Interviewer: What is the starting design, and how does it sit on its target?

Designer: It's a nanobody against an ArnR1-like winged helix-turn-helix domain-containing protein, possibly just one domain of it. Every structure and outcome here comes from computation, and none from a bench measurement.

Interviewer: Here is the target: MVKVITELEKTILLSALILTRGNTKKLFKEDEIVLKFPMRQRKTVRRFVKKLVKEGYLVESSGKNYRLSEEGLKIATRLLHEGGTFV

And the starting nanobody: QVQLQESGGGLVQAGGSLRLSCAVSGSDFDDYLYGWYRQAPGKQREFVASISSSGVTDYRDSVKGRFTISRDNAKNTVYLQMNSLKPEDTAVYYCNAGPLRPGLLSPENQYWGQGTQVTVSS

Here is the predicted structure of the unmutated complex.
């Protein structure tokens, strides 16, 4: 069973991995991710952050604060090791 | 520049055990996420196990319960304990380091060891 993760979702997960250094208890603000993208894309990026929560890869803690779930960490680690391009 | 050196491979009978080591040098041990991959002749390299700096582990389904990844921060070393080995586990095993530094998300910044051969005879 293969779950399709879009390129935008991969970028968000890799950014979260770097921000947290792989610590699933470290919180980050939505804007620490969103502001890395061009202004025109930011509304879409915010929507995809919520999508990653729904998919179980991020956990929302209190309004725009997030952390990686263990499943999100596992996916992001594989993306990091396999070149960010999905092996 | 980080350097990775694997050791501990060899020939073992099915059901046996081996412990692989990956000695990490040339950089700060905590700046990378470590994993083990393997490649059999004619096949694509495949994920085996990974360990985060906080100790969260992940495994390929076919090795869960048989393999254990660990790290020793005092020795800058990552281990793969392989138990209940099967002929299907025969491959070259590679240690991998993925950088955790800001701006280092490029594939060319990933580091691999030279590999260590594991051969499991029936």
């Amino acid at each position: 069973m293969v779950k399709v993760i879009t390129e935008l979702e991969k970028t968000i997960l890799l950014s979260a991995l770097i921000l947290t250094r792989g610590n699933t208890k470290k919180l980050f603000k939505e804007d620490e991710i969103v502001l890395k993208f061009p202004m025109r894309q930011r509304k879409t990026v915010r929507r995809f952050v919520k999508k990653l929560v729904k998919e179980g890869y991020l956990v929302e803690s209190s309004g725009k604060n997030y952390r990686l779930s263990e499943e999100g960490l596992k996916i992001a680690t594989r993306l990091l090791h396999e070149g960010g391009t999905f092996v | 520049q980080v350097q990775l050196q694997e050791s501990g491979g060899g020939l073992v009978q099915a059901g046996g055990s081996l412990r692989l080591s990956c000695a990490v040098s040339g950089s700060d041990f905590d700046d990378y996420l470590y994993g083990w991959y393997r490649q059999a002749p004619g096949k694509q390299r495949e994920f085996v196990a990974s360990i985060s700096s906080s100790g969260v582990t992940d495994y390929r389904d076919s090795v869960k319960g048989r393999f254990t990844i660990s790290r020793d921060n005092a020795k800058n070393t990552v281990y793969l304990q392989m138990n209940s080995l099967k002929p299907e586990d025969t491959a070259v095993y590679y240690c991998n380091a993925g950088p955790l530094r800001p701006g280092l998300l490029s594939p060319e910044n990933q580091y691999w060891g030279q590999g260590t051969q594991v051969t499991v005879s029936s």

Which parts meet?

Designer: Numbering sequentially along each chain, the nanobody's Leu33, Tyr37, Asn96 and Gln110 gather around the target's helical His81. Framework Phe47 rests on target Arg78, and CDR2 lies against target Leu73 and Lys74. All three CDRs also reach a target loop at Arg21 and Gly22. Each step is compared with the parent, the best design so far.

Interviewer: Would G35T leave the nanobody binding any differently from the parent?

Designer: Yes, more weakly, by prediction. Gly35 in CDR1 only grazes target His81, and with threonine no reliable pose emerges. There may be little room for a side chain.

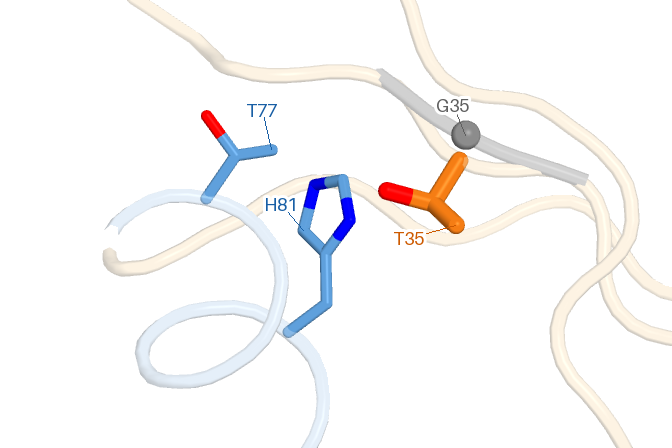
G35T laid onto the parent's pose near target Thr77 and His81, with the old side chain gray, the new one orange and target residues blue. Only one of the repeated predictions is pictured each time, with dashes for its possible hydrogen bonds; the text goes by what most predictions agree on, which may be fewer bonds.

Interviewer: Is binding better after G98F, or not?

Designer: It's predicted to be worse. Gly98 in CDR3 brushes target Leu80 and His81, while the phenylalanine variant has no convincing placement. The ring could crowd them, or the loop may need glycine's flexibility.

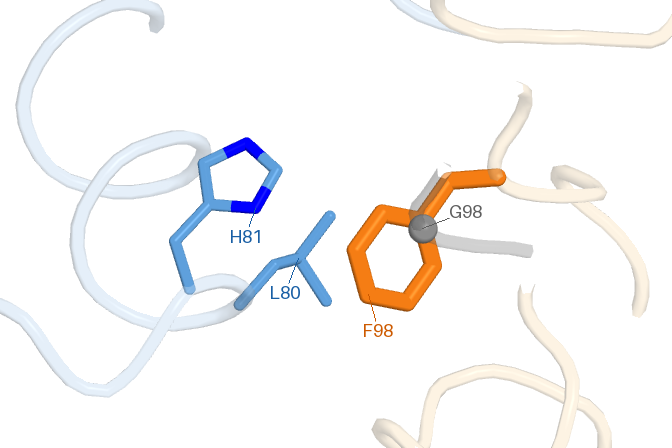
G98F beside target Leu80 and His81.

Interviewer: I only have budget for variants that improve binding. Does N96Y qualify?

Designer: It doesn't; predicted binding falls sharply. Asn96 in CDR3 sits against target His81 and hydrogen-bonds to it. Tyrosine yields no dependable pose, probably because it's too large for that spot.

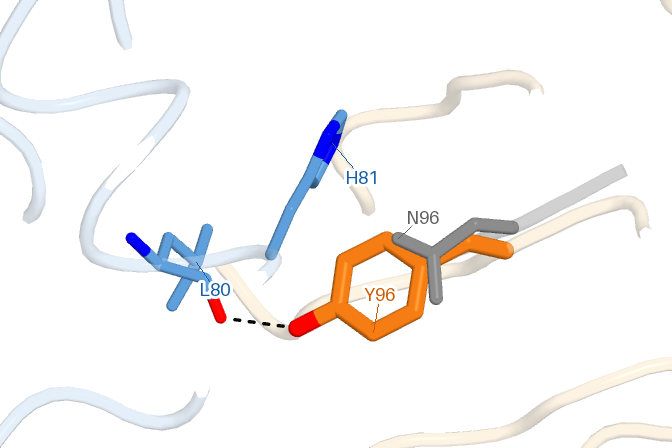
N96Y beside target Leu80 and His81.

Interviewer: Would D58Y hurt the nanobody's grip?

Designer: Yes, it's expected to weaken it greatly. Asp58 in CDR2 lies against target Lys74, and the tyrosine variant can't be placed with confidence. With target Arg78 also nearby, a small acid plausibly suits this positive patch better than a ring.

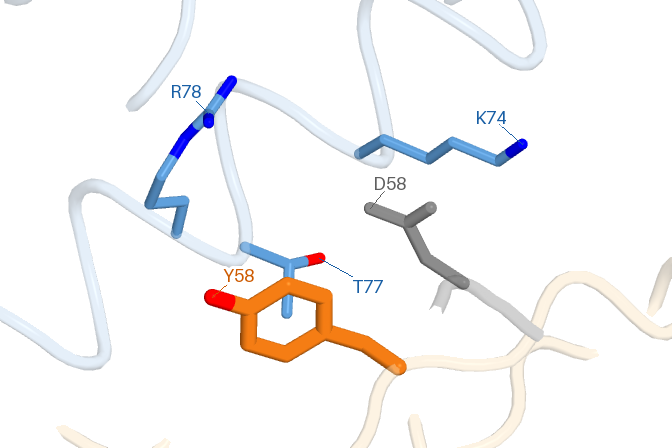
D58Y with target Lys74, Thr77 and Arg78.

Interviewer: Would L100I change the binding?

Designer: Yes, the prediction is weaker. Leu100 in CDR3 leans on target Arg21 and hydrogen-bonds to it through its own backbone. Isoleucine leaves the pose uncertain. Branching nearer the backbone may disturb the loop's shape.

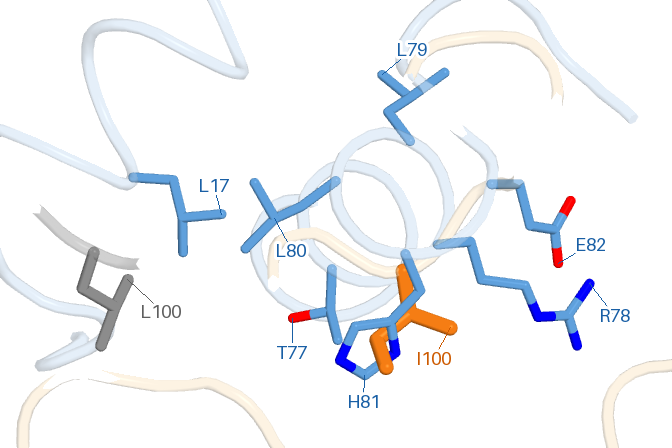
L100I laid onto the parent's pose, with target Leu17 and Thr77 through Glu82.

Interviewer: Is binding better after Q110L?

Designer: Not better; it's predicted to be about unchanged. Gln110 in CDR3 hydrogen-bonds to the backbone of target Leu80 and touches His81. Leucine keeps only the His81 contact, so that hydrogen bond seems dispensable.

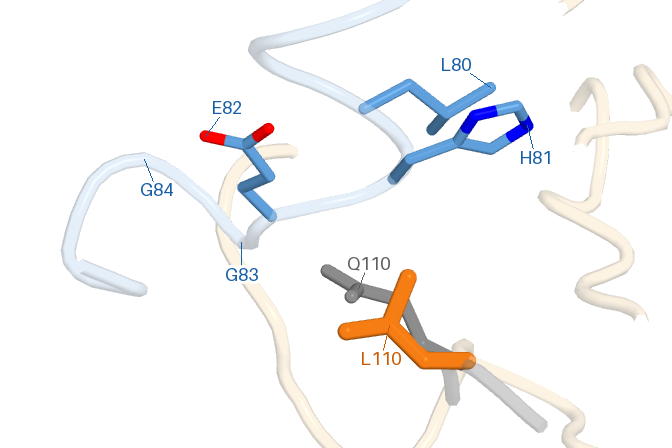
Q110L with target Leu80 through Gly84.

Interviewer: Does S53T earn a place in my budget?

Designer: It does; predicted binding goes up, and this becomes the parent. At this CDR2 position, serine and threonine both hydrogen-bond to the backbone of target Arg21, so the contacts don't explain the gain. The added methyl might steady the hydroxyl.

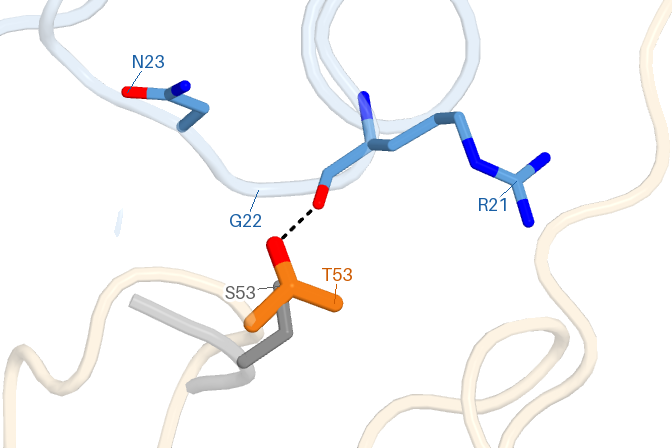
S53T with target Arg21, Gly22 and Asn23.

Interviewer: Would D31R hurt the grip?

Designer: Yes, badly, according to the prediction. Asp31 in CDR1 forms a salt bridge with target Arg21, and with arginine no trustworthy pose remains. The swap likely turns attraction into repulsion.

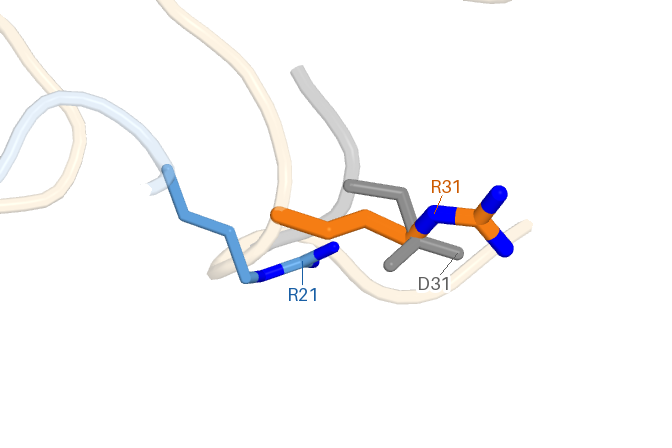
D31R laid onto the parent's pose beside target Arg21.

Interviewer: Would Q110E bind any differently?

Designer: Yes, far more weakly in the model, with no clear pose. Glutamate can't donate glutamine's hydrogen bond to the backbone of target Leu80. But leucine can't either and is tolerated, so I suspect the negative charge, facing a backbone carbonyl with target Glu82 nearby.

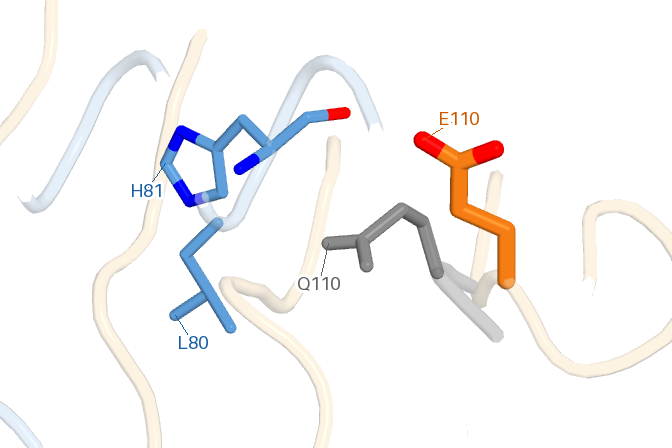
Q110E laid onto the parent's pose beside target Leu80 and His81.

Interviewer: Is binding better after S54D, or not?

Designer: Better, yes, as computed, so the parent now carries S53T+S54D. Ser54 in CDR2 hydrogen-bonds to the backbone of target Gly22 and touches Asn23. Aspartate keeps the Asn23 contact, hydrogen-bonds to Thr24's backbone and side chain, and forms a salt bridge with Lys25. Meanwhile the nanobody's Thr53 takes over bonding to Gly22. A short acid seems well matched to this loop's donors and positive charge.

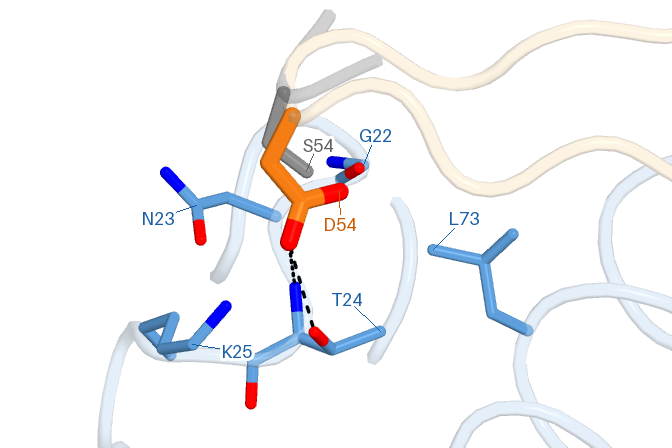
S54D with target Gly22 through Lys25, and Leu73.

Interviewer: Does L33S qualify as an improvement?

Designer: It doesn't; modelled binding goes down. Leu33 in CDR1 nestles among target Leu17, Gly22, Thr77 and Leu80, and its backbone bonds to His81. Serine touches and hydrogen-bonds to His81 alone. The nanobody's Asp30, Thr53 and Asp54 each lose a link to the target loop, and its Arg101 comes near the like-charged target Arg21. Leucine's hydrophobic bulk appears to anchor the arrangement.

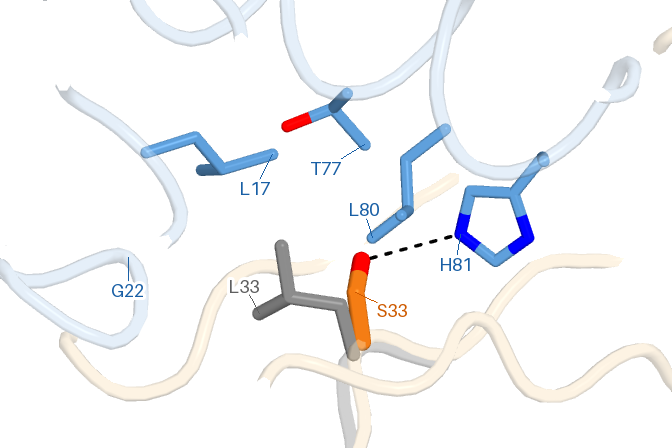
L33S among target Leu17, Gly22, Thr77, Leu80 and His81.

Interviewer: Would D54E hurt the grip?

Designer: Yes, it's predicted to weaken it. Glutamate still contacts target Asn23 and bonds to Thr24, but the Lys25 salt bridge goes, as do the bonds from nanobody Thr53 to target Arg21 and Gly22. The charge is the same, so the extra length probably pushes the loops out of register.

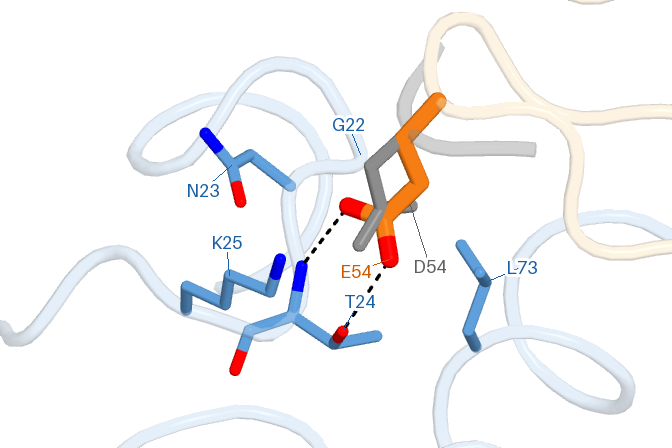
D54E with target Gly22 through Lys25, and Leu73.

Interviewer: Would T53I make any difference?

Designer: Yes, binding is expected to be weaker. Threonine hydrogen-bonds to the backbone of target Arg21 and Gly22, whereas isoleucine only skims Arg21. The nanobody's Asp54 also loses its bridge to target Lys25. Both side chains are branched, so the hydroxyl and smaller size look important.

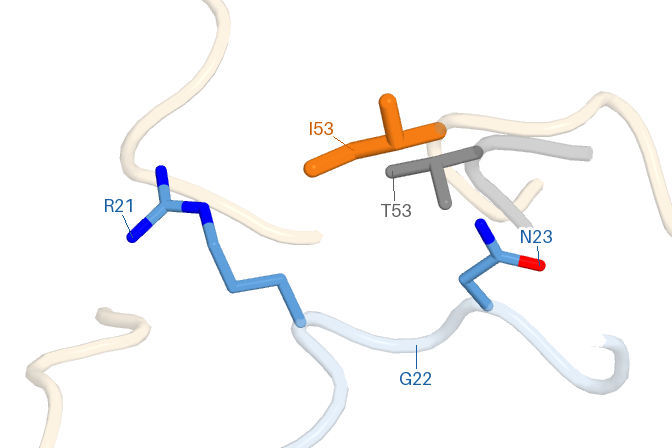
T53I with target Arg21, Gly22 and Asn23.

Interviewer: Is binding better after G35F?

Designer: No, the prediction is much worse. Phenylalanine reaches target Thr77 and His81, and nanobody Asp58 gains a salt bridge to target Arg78. But the nanobody's Leu33 loses its backbone bond to His81, and its Tyr37 lets go of target Glu82. As with threonine, added bulk seems to disrupt a close fit.

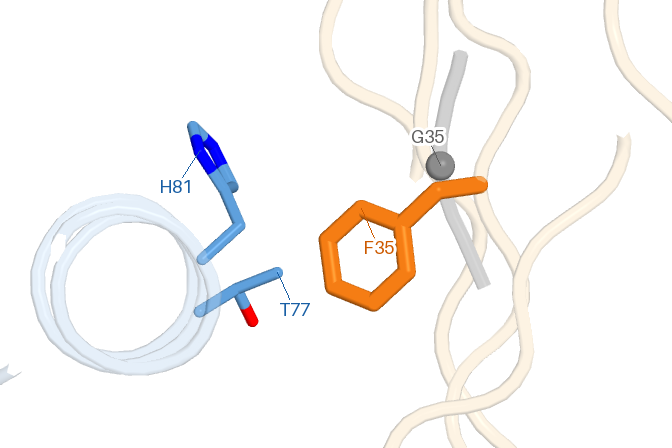
G35F beside target Thr77 and His81.

Interviewer: Is L105F worth my budget?

Designer: It isn't; computed binding is flat, and the parent stays. Leu105 in CDR3 makes only glancing contact with target Ile18, and phenylalanine holds no lasting contact. The nanobody's Asn96 and Gln110 lose their hydrogen bonds to target His81 and Leu80, at no evident cost.

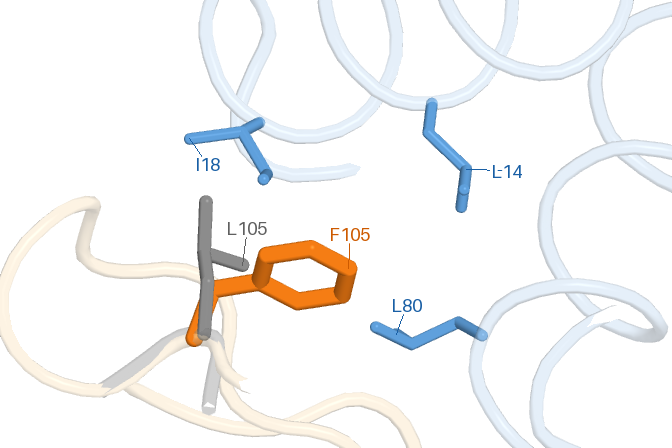
L105F with target Leu14, Ile18 and Leu80.

Interviewer: Would N96F hurt the grip?

Designer: Yes, the predicted loss is large. Phenylalanine touches target His81 without asparagine's hydrogen bond. Nanobody Tyr37 switches from target Glu82 to His81, Thr53 loses a bond to target Gly22, and Arg101 nears target Arg21. A new bridge from nanobody Asp58 to target Arg78 doesn't make up for it. Since L105F sheds the Asn96 bond harmlessly, bulk is the likelier problem for both rings tried here.

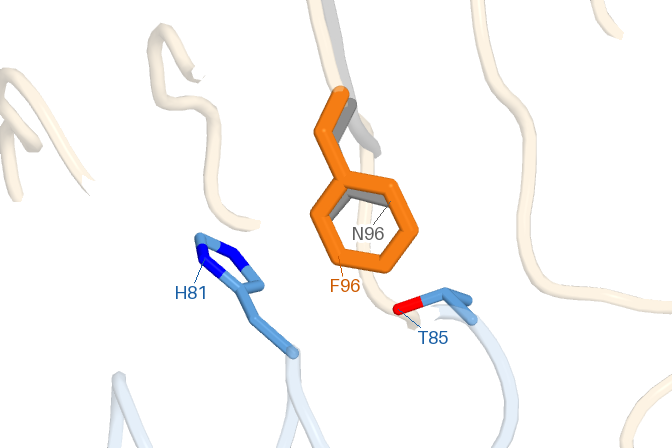
N96F with target His81 and Thr85.

Interviewer: Would D30E leave binding any different?

Designer: No, essentially the same in the prediction, so it isn't kept. This CDR1 residue bonds to target Arg21 through its own backbone, which either acid can do.

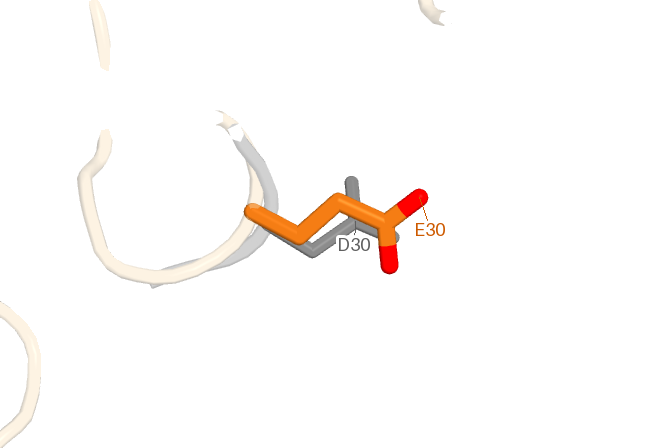
D30E, with no target residue close enough to be drawn.

Interviewer: Which design comes out best overall?

Designer: The one with S53T+S54D. Its predicted binding is far better than the starting design's, though confidence in the interface is only moderate. Its sequence is: QVQLQESGGGLVQAGGSLRLSCAVSGSDFDDYLYGWYRQAPGKQREFVASISTDGVTDYRDSVKGRFTISRDNAKNTVYLQMNSLKPEDTAVYYCNAGPLRPGLLSPENQYWGQGTQVTVSS

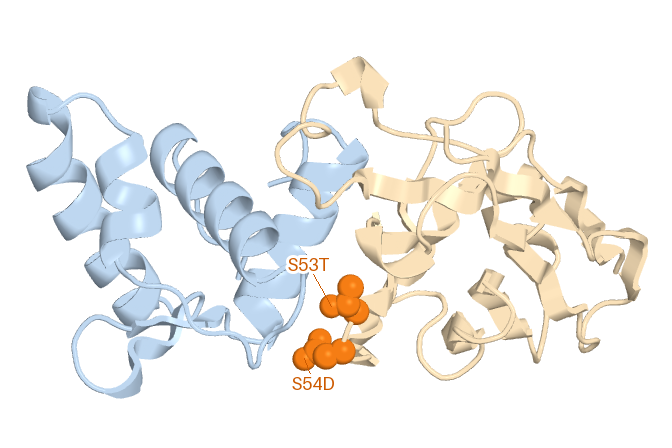
The final complex, with the target pale blue, the nanobody pale orange and the side chains that differ from the start as orange spheres.

Interviewer: So what does this target want from a binder?

Designer: Along the target loop from Arg21 to Lys25, the predictions favor short polar side chains: threonine at nanobody position 53 for the loop's backbone, aspartate at 54 for Thr24 and Lys25, and aspartate at 31 for Arg21. On the helices, they favor hydrophobic Leu33 as an anchor and Asp58 by target Lys74, with Tyr37 left against target Glu82. Around target His81, the nanobody's Gly35, Asn96 and Gly98 are best kept small, and Leu100 is preferred to isoleucine beside target Arg21.

Nanobody positions 30, 105 and 110 tolerate some change, though without predicted gain. The things to avoid are aromatic bulk near target His81, a positive charge facing target Arg21, an acid at nanobody position 110, and longer side chains at 53 or 54.